Substitutions in a nanobody modelled against Globin-1 from Cacopsylla melanoneura

The starting design was a 125-residue nanobody (VHH) for which no reliable placement on its target, Globin-1, could be predicted. All structures and binding effects described here were computed, and none was measured.

Target sequence: MDITTSYEKQVQDISDDRLEAVVQSIDVVKRDIDGFGAEIFTTLFKEHPEYLSLFTRLRDIPRDQLEDNIHFKRHAKSVVTAVAHTVTNLRNSSLVLPELERLGVEHLRRKVQPEQFTAVNGVILKVISGKVSDPEILATWKEILNIISNFIASSPGWFNKLEPIYPLLQGGPINWKLYIVAVGRKNCLSG

Starting design: QVQLVESGGGLVQAGGSLRLSCAASGRISSDGTSGWFRQAPGKEREFVAAIELSDGSTYYADSVKGRFTISRDNAKNTVYLQMNSLKPEDTAVYYCAAILFAPPLPDEPDFYTYWGQGTQVTVSS

The two are predicted to dock like this:
């Protein structure tokens, strides 16, 4: 079963009532996008301090100055708004799946591995659980975040082993996005 | 689902001004971002400007900063690029682009989902 069909089947298994409850809970997140995003990234860097090196504009900033840094704030806003958009449009796979693939590829181009990119989803759920108390809504959030992270981790661009061969086989210019993914997987998985 | 149509391009002398418009048919989320990119013949597409629809934050390429202004009119569902002090180096096809959330990098074209077909701007000396 391909990753698009797998995504669509998993989303179909979420009832309309459960999805609507999650979508309504997004209003809590949107009331303080900056605060929610800051909590996600401070929690991420607390649990994974080595991930800071992946942010070229943040890795030299003292840890006690990160939350006030403009690039920190921009990335935090991007994560929150992307999650809110994706969850709101979860059933519209033709809209959200290309966006998720673009996000994954651009992060891999910057040497972020699939496991590192998707680790933020566990942190997102943790931060949501401090804002939303209904355990059934939280369970649905967990299902949705798993569906999203499984799609990103299974994306063809993340598992392609033919990085410099693809352009030659197709007669086109080298696709630097595929090259970064293939090289990054080899070099980063040894840790 | 969202269609973008650029207008306002044309021929102008160096030092002149043009105002480009990007009309959206369909709803761009209040969390979305609209941008302008340009491509000169034989060159790669390059970032010009972007505006975040949630708070109006703007971003500009160094080559246009101080000369170009991006703005929006929510009532018309339209984004504008005011181009002043035009130079022959500004000659390009200008493309409007949009995405329905805040991209991690507003100057990276690969994040943008929707693209217009472009409008030609030609600056003569």
């Amino acid at each position: 079963m391909d990753i698009t069909t797998s995504y669509e089947k998993q989303v179909q298994d979420i009832s309309d009532d459960r999805l609507e409850a999650v979508v309504q809970s997004i209003d809590v997140v949107k009331r303080d996008i900056d605060g929610f995003g800051a909590e996600i990234f401070t929690t991420l860097f607390k649990e994974h301090p080595e991930y800071l090196s992946l942010f070229t504009r943040l890795r030299d900033i003292p840890r006690d100055q990160l939350e006030d840094n403009i690039h920190f704030k921009r990335h935090a806003k991007s994560v929150v708004t992307a999650v809110a958009h994706t969850v709101t449009n979860l059933r519209n796979s033709s809209l959200v799946l290309p966006e998720l693939e673009r996000l994954g590829v651009e992060h891999l181009r910057r040497k972020v591995q699939p496991e590192q990119f998707t680790a933020v989803n566990g942190v997102i759920l943790k931060v949501i659980s401090g804002k939303v108390s209904d355990p059934e809504i939280l369970a649905t959030w967990k299902e949705i975040l798993n569906i999203i992270s499984n799609f990103i981790a299974s994306s063809p661009g993340w598992f392609n082993k033919l990085e410099p061969i693809y352009p030659l086989l197709q007669g086109g210019p080298i696709n630097w996005k595929l090259y970064i993914v293939a090289v990054g997987r080899k070099n980063c998985l040894s840790g | 689902q969202v269609q973008l149509v650029e207008s306002g391009g044309g021929l102008v002398q160096a030092g002149g001004s043009l105002r480009l418009s990007c009309a959206a048919s369909g709803r761009i989320s209040s969390d979305g971002t609209s941008g302008w990119f340009r491509q000169a013949p034989g060159k790669e597409r390059e970032f010009v400007a972007a505006i975040e629809l949630s708070d109006g934050s703007t971003y500009y390429a160094d080559s246009v900063k101080g000369r170009f202004t991006i703005s929006r009119d929510n009532a018309k569902n339209t984004v504008y690029l005011q181009m002043n002090s035009l130079k022959p180096e500004d000659t390009a096809v200008y493309y409007c682009a949009a995405i329905l959330f805040a991209p991690p990098l507003p100057d990276e074209p690969d994040f943008y989902t929707y693209w217009g077909q472009g409008t030609q701007v030609t600056v003569s000396s």

Residues are numbered sequentially along each chain rather than by an antibody scheme. Substitutions always refer to the binder, and each round was compared with the incumbent, the best design up to that point.

1. For L105F/T113D, predicted affinity was compromised. Both substitutions lay in CDR3, one exchanging an aliphatic side chain for an aromatic ring and the other adding a negative charge. Neither the variant nor the starting design docked convincingly, so no contact could account for the decline.

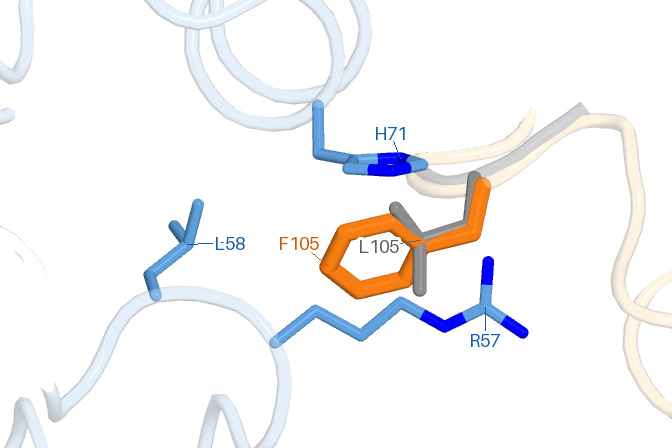
L105F, with the old binder superposed on the new pose, showing the old side chain in gray, the new one in orange and target Arg57, Leu58 and His71 in blue. Here and below, any dashes link polar atoms that lie close in one sampled model; the description keeps to bonds found in a majority of the models.

2. Our calculations indicated that F101H/T113H disfavored complex formation. Two CDR3 positions became histidine, a more polar ring than the phenylalanine it replaced at 101. The placement remained uncertain, and the loss could not be assigned to either substitution.

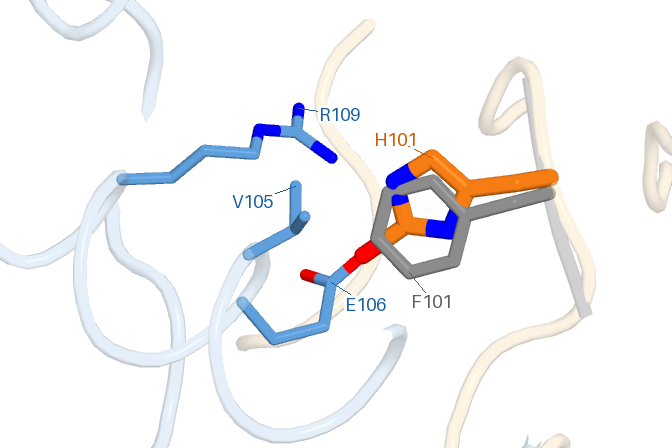
F101H, with the old binder superposed on the new pose, and target Val105, Glu106 and Arg109.

3. D31S/P103V was likely a setback. It removed a negative charge from CDR1 and a backbone-constraining proline from CDR3. Again there was no dependable interface to interpret, and the starting design remained the incumbent.

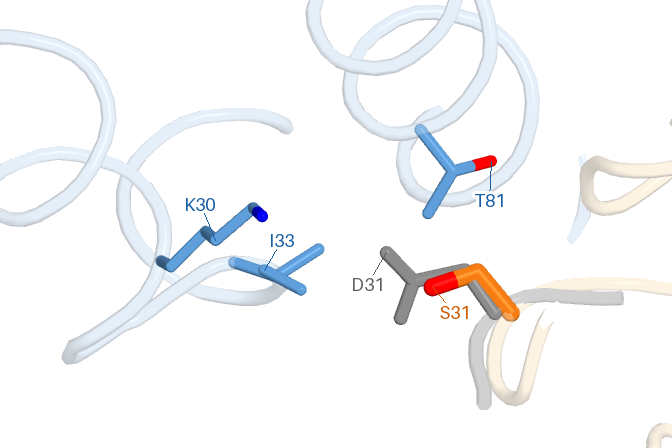
D31S with target Lys30, Ile33 and Thr81.

4. With L100N/A102L, predicted affinity improved greatly. A well-defined complex emerged, with both CDR3 residues at the interface. Binder Asn100 lay against target His85 and donated a hydrogen bond to target Glu99. Binder Leu102 rested on target Lys77 and Ser78, while its backbone hydrogen-bonded to target Ser78 and Thr81. An amide plausibly suited the polar surroundings of position 100 better than leucine had, and the longer side chain at 102 could cover more of the helix surface than alanine. Their separate contributions were not resolved, and both were carried forward in the new incumbent.

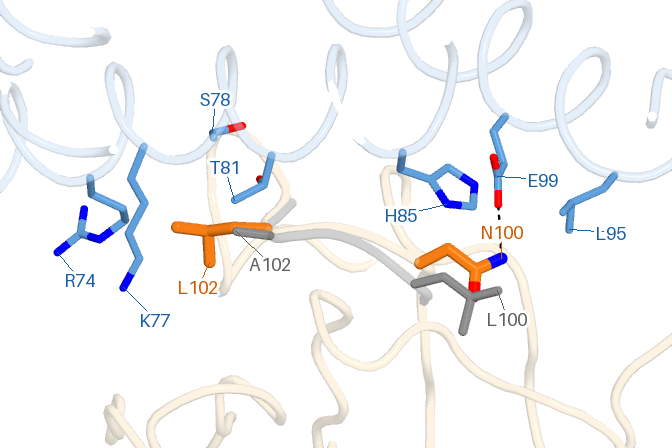
L100N/A102L with target Arg74, Lys77, Ser78, Thr81, His85, Leu95 and Glu99.

5. The calculations indicated that L105E favored complex formation. In CDR3, Leu105 had made only nonpolar contact with target Arg110, whereas Glu105 formed a salt bridge with it. Pairing the arginine's charge probably outweighed the accompanying loss of contact between binder Pro104 and target His75. The variant became the incumbent.

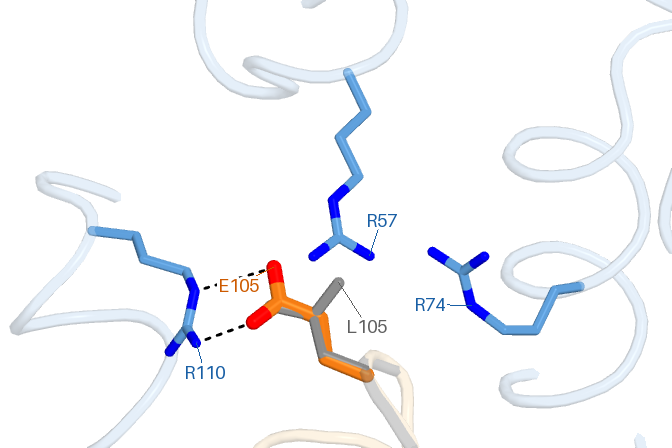
L105E with target Arg57, Arg74 and Arg110.

6. D55Q was likely a wash. Asp55, in CDR2, had formed a salt bridge with target Lys77, which the neutral Gln55 only grazed. This ion pair therefore appeared to contribute little, as is common for salt bridges that compete with water. The incumbent kept Asp55.

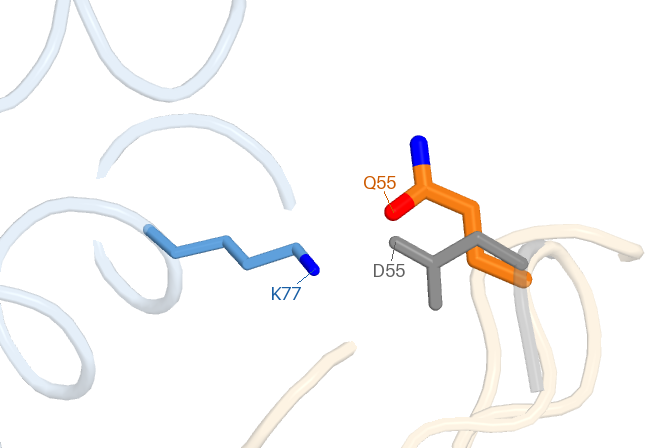
D55Q with target Lys77.

7. For F101L, predicted affinity was severely compromised. The CDR3 ring of Phe101 had nestled among target Thr81, Ala82, His85, Glu99 and Leu103, and with leucine in its place the binder no longer had a credible position on the target. Because this substitution was made alone, it suggested that hydrophobicity was insufficient here and that the size and flat shape of the ring mattered. It was discarded.

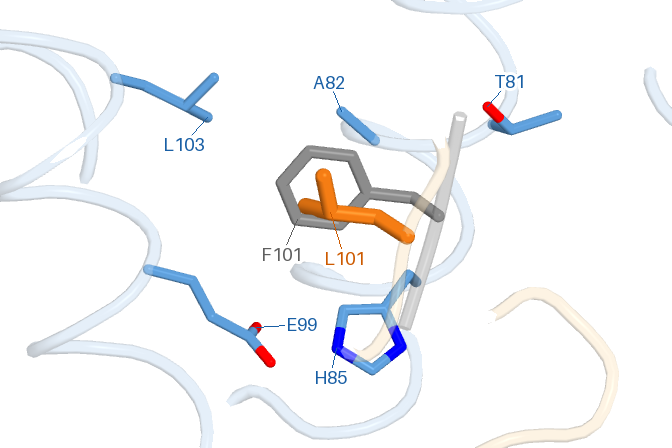
F101L with target Thr81, Ala82, His85, Glu99 and Leu103.

8. In the model, N100Y/D110A strongly disfavored complex formation. Of these CDR3 residues, Tyr100 retained contact with target His85 and reached target Leu95, but lacked the hydrogen bond from Asn100 to target Glu99. Ala110 still touched target Glu106 without the charge repulsion of Asp110, and binder Pro104 regained target His75. Losing the hydrogen bond or accommodating a bulky ring may have outweighed these apparent gains, although the two substitutions could not be separated. Neither was kept.

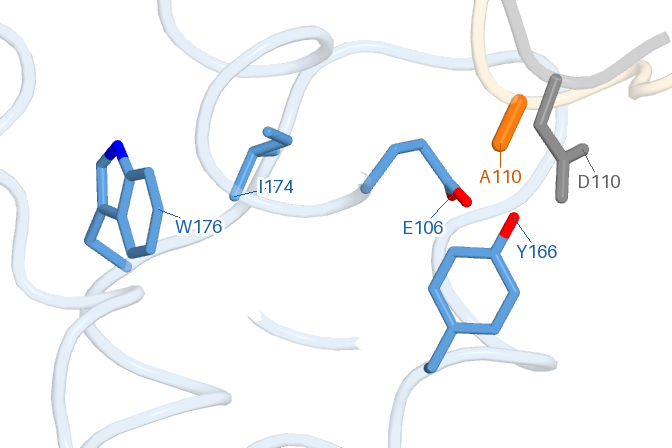
D110A with target Glu106, Tyr166, Ile174 and Trp176.

9. P103V/Y112R was likely a major setback. In the incumbent's CDR3, Pro103 had only brushed target Ser78 and Tyr112 had only brushed target Arg102, yet the variant could not be placed with any certainty. Such marginal contacts did not explain the loss. The proline may have held the loop in shape, or the new arginine may have been repelled by target Arg102. The incumbent stood.

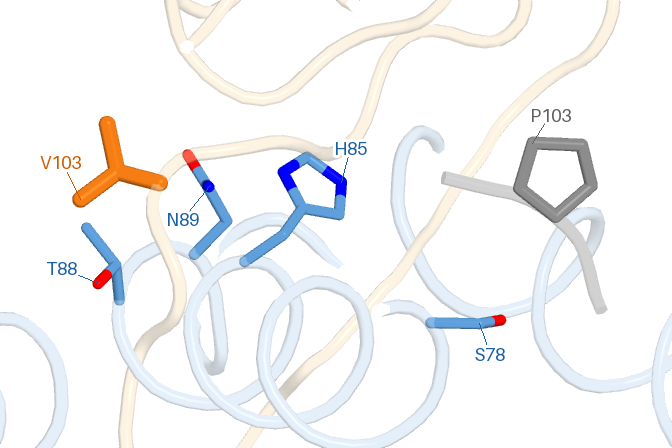
P103V, with the variant superposed on the earlier design's pose, and target Ser78, His85, Thr88 and Asn89.

10. With D107R/D110A, predicted affinity declined. The charge reversal in CDR3 replaced a salt bridge from Asp107 to target Arg57 with a positive side chain close to target Arg57 and Arg74. Binder Glu105 also switched its salt bridge from target Arg110 to Arg57. On the other hand, Ala110 touched target Glu106 without repulsion and gained a backbone hydrogen bond to target Arg102, while the backbone of binder Pro103 bonded to target Ser78. The clustering of arginines was a plausible but unisolated cause of the decline, and the variant was dropped.

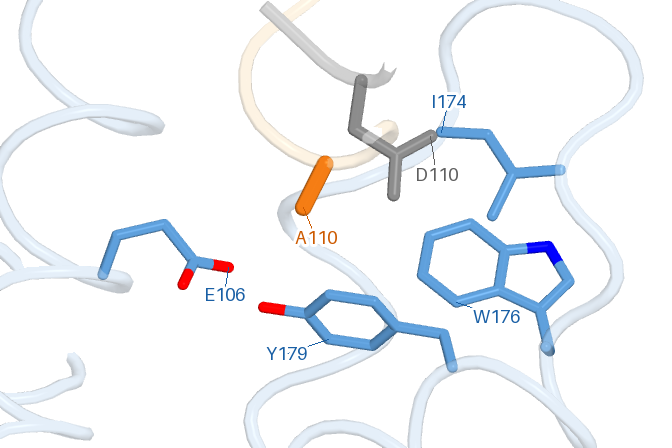
D110A with target Glu106, Ile174, Trp176 and Tyr179.

11. Our calculations indicated that F101R/F111M heavily disfavored complex formation. It removed two CDR3 rings: Phe101, from its site around target Ala82 and His85, and Phe111, which had lain on target Leu103 and Glu106. No trustworthy binding mode survived. A charged, flexible arginine was probably a poor replacement for Phe101, consistent with round 7, but the share due to Met111 was unknown. Both phenylalanines stayed.

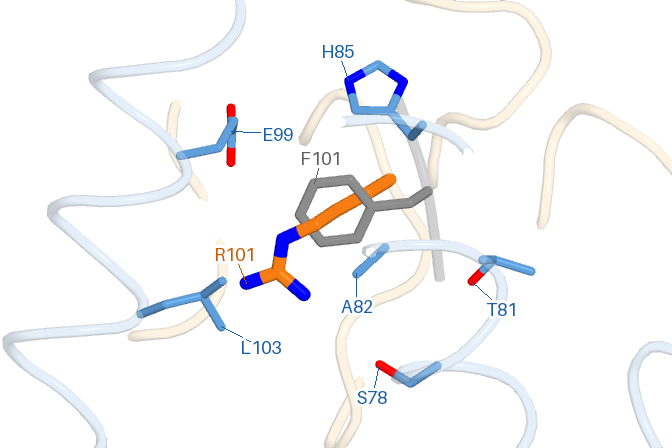
F101R with target Ser78, Thr81, Ala82, His85, Glu99 and Leu103.

12. S29T was likely a setback. This CDR1 residue made only glancing contact with target His85, both before and after gaining a methyl group. The contacts offered no explanation, and Ser29 was retained.

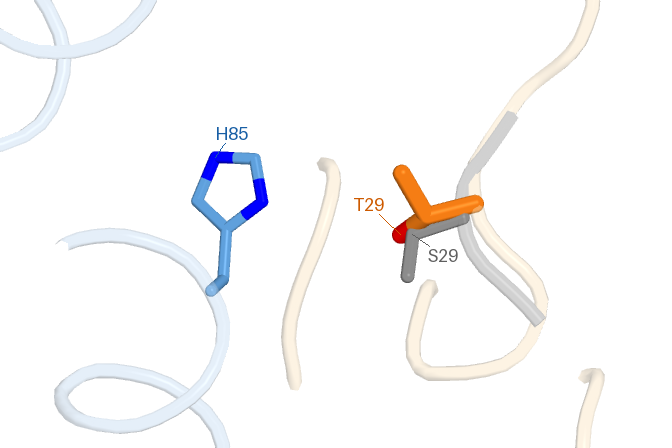
S29T with target His85.

13. For D110G/F111W, predicted affinity improved. In CDR3, Gly110 removed the carboxylate beside target Glu106 and made a backbone hydrogen bond to target Arg102. Trp111 kept the contacts of Phe111 with target Leu103 and Glu106 and extended to His107 and Arg110. Elsewhere, binder Glu108 no longer sat near the like charge of target Glu106, binder Pro104 traded target Leu103 for His75 and Ser78, and binder Phe101 lost contact with target Glu99. Broader aromatic packing and reduced repulsion could both have helped. Removing Asp110 had not been sufficient in rounds 8 and 10, however, and neither substitution was tested alone. The pair entered the incumbent.

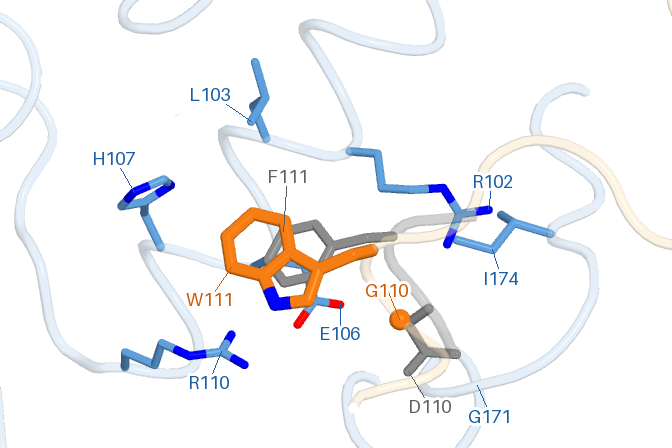
D110G/F111W with target Arg102, Leu103, Glu106, His107, Arg110, Gly171 and Ile174.

14. The calculations indicated that Y59Q was roughly neutral toward complex formation. Tyr59, in CDR2, had leaned on target Arg74, which Gln59 scarcely reached. Binder Asp55 lost its salt bridge to target Lys77, binder Leu102 exchanged target Arg74 for Thr81, and binder Glu105 gained packing and a salt bridge with target Arg57. These changes may have balanced one another, and Tyr59 was kept.

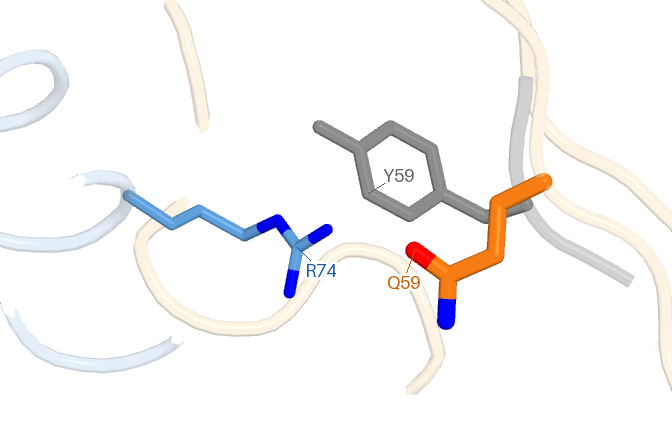
Y59Q with target Arg74.

15. P109A/Y112S was likely a severe setback. In CDR3, Pro109 had rested against target Gly171 and the backbone of Tyr112 had hydrogen-bonded to target Arg102, whereas the variant had no well-supported pose. Serine could in principle make the same backbone bond, so the proline's rigidity or the tyrosine's bulk may have been needed to shape the loop. The variant was not adopted.

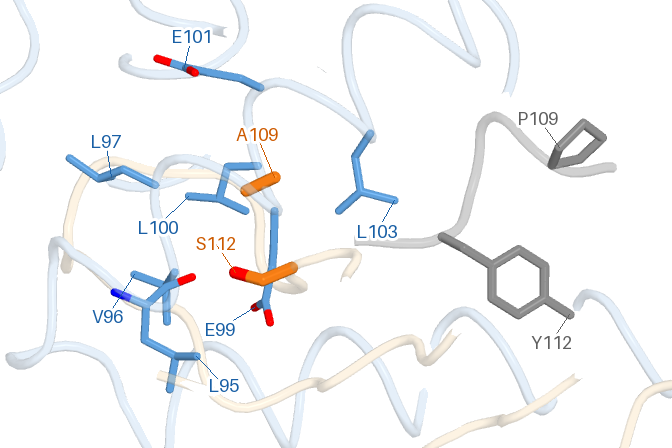
P109A/Y112S, with the variant superposed on the earlier design's pose, and target Leu95, Val96, Leu97, Glu99, Leu100, Glu101 and Leu103.

The best design overall came from round 13 and carried L100N/A102L/L105E/D110G/F111W, all in CDR3. It had a confidently modelled interface and was predicted to bind far better than the starting design.

Final design: QVQLVESGGGLVQAGGSLRLSCAASGRISSDGTSGWFRQAPGKEREFVAAIELSDGSTYYADSVKGRFTISRDNAKNTVYLQMNSLKPEDTAVYYCAAINFLPPEPDEPGWYTYWGQGTQVTVSS

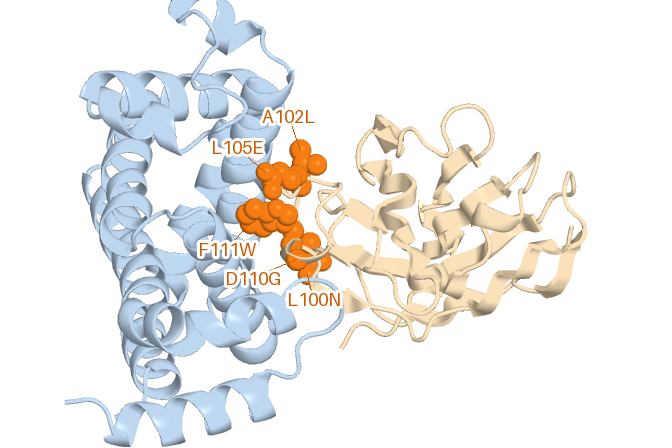
The whole final complex, with the target in pale blue, the binder in pale orange and side chains that differ from the start as orange spheres.

Overall, the predictions favored a binder whose CDR3 covered the helical surface spanning target Arg74 to His85 and Glu99 to Arg110. The clearest requirement was phenylalanine at binder position 101, against target Thr81, Ala82, His85 and Leu103. The favored neighbors were a small hydrogen-bond donor at 100 for target Glu99 and a leucine at 102, with its backbone bonded to target Ser78 and Thr81. Further along, the predictions favored an acid at 105 for target Arg110, and glycine at 110 combined with a large aromatic at 111 over target Leu103, Glu106, His107 and Arg110.

Outside CDR3, binder Asp31 and Glu52 paired with target Lys30 and Lys77, respectively, and framework Gln1 and Trp115 touched target Leu95 and the Gly172–Pro173 loop, although their importance was not established. Binder positions 55 and 59 each tolerated glutamine. The predictions argued against replacing Phe101 or Ser29 and, on the weaker evidence of paired substitutions, against a bulky ring at 100, a positive charge at 107 near target Arg57 and Arg74, and the loss of binder Pro103, Pro109 or Tyr112.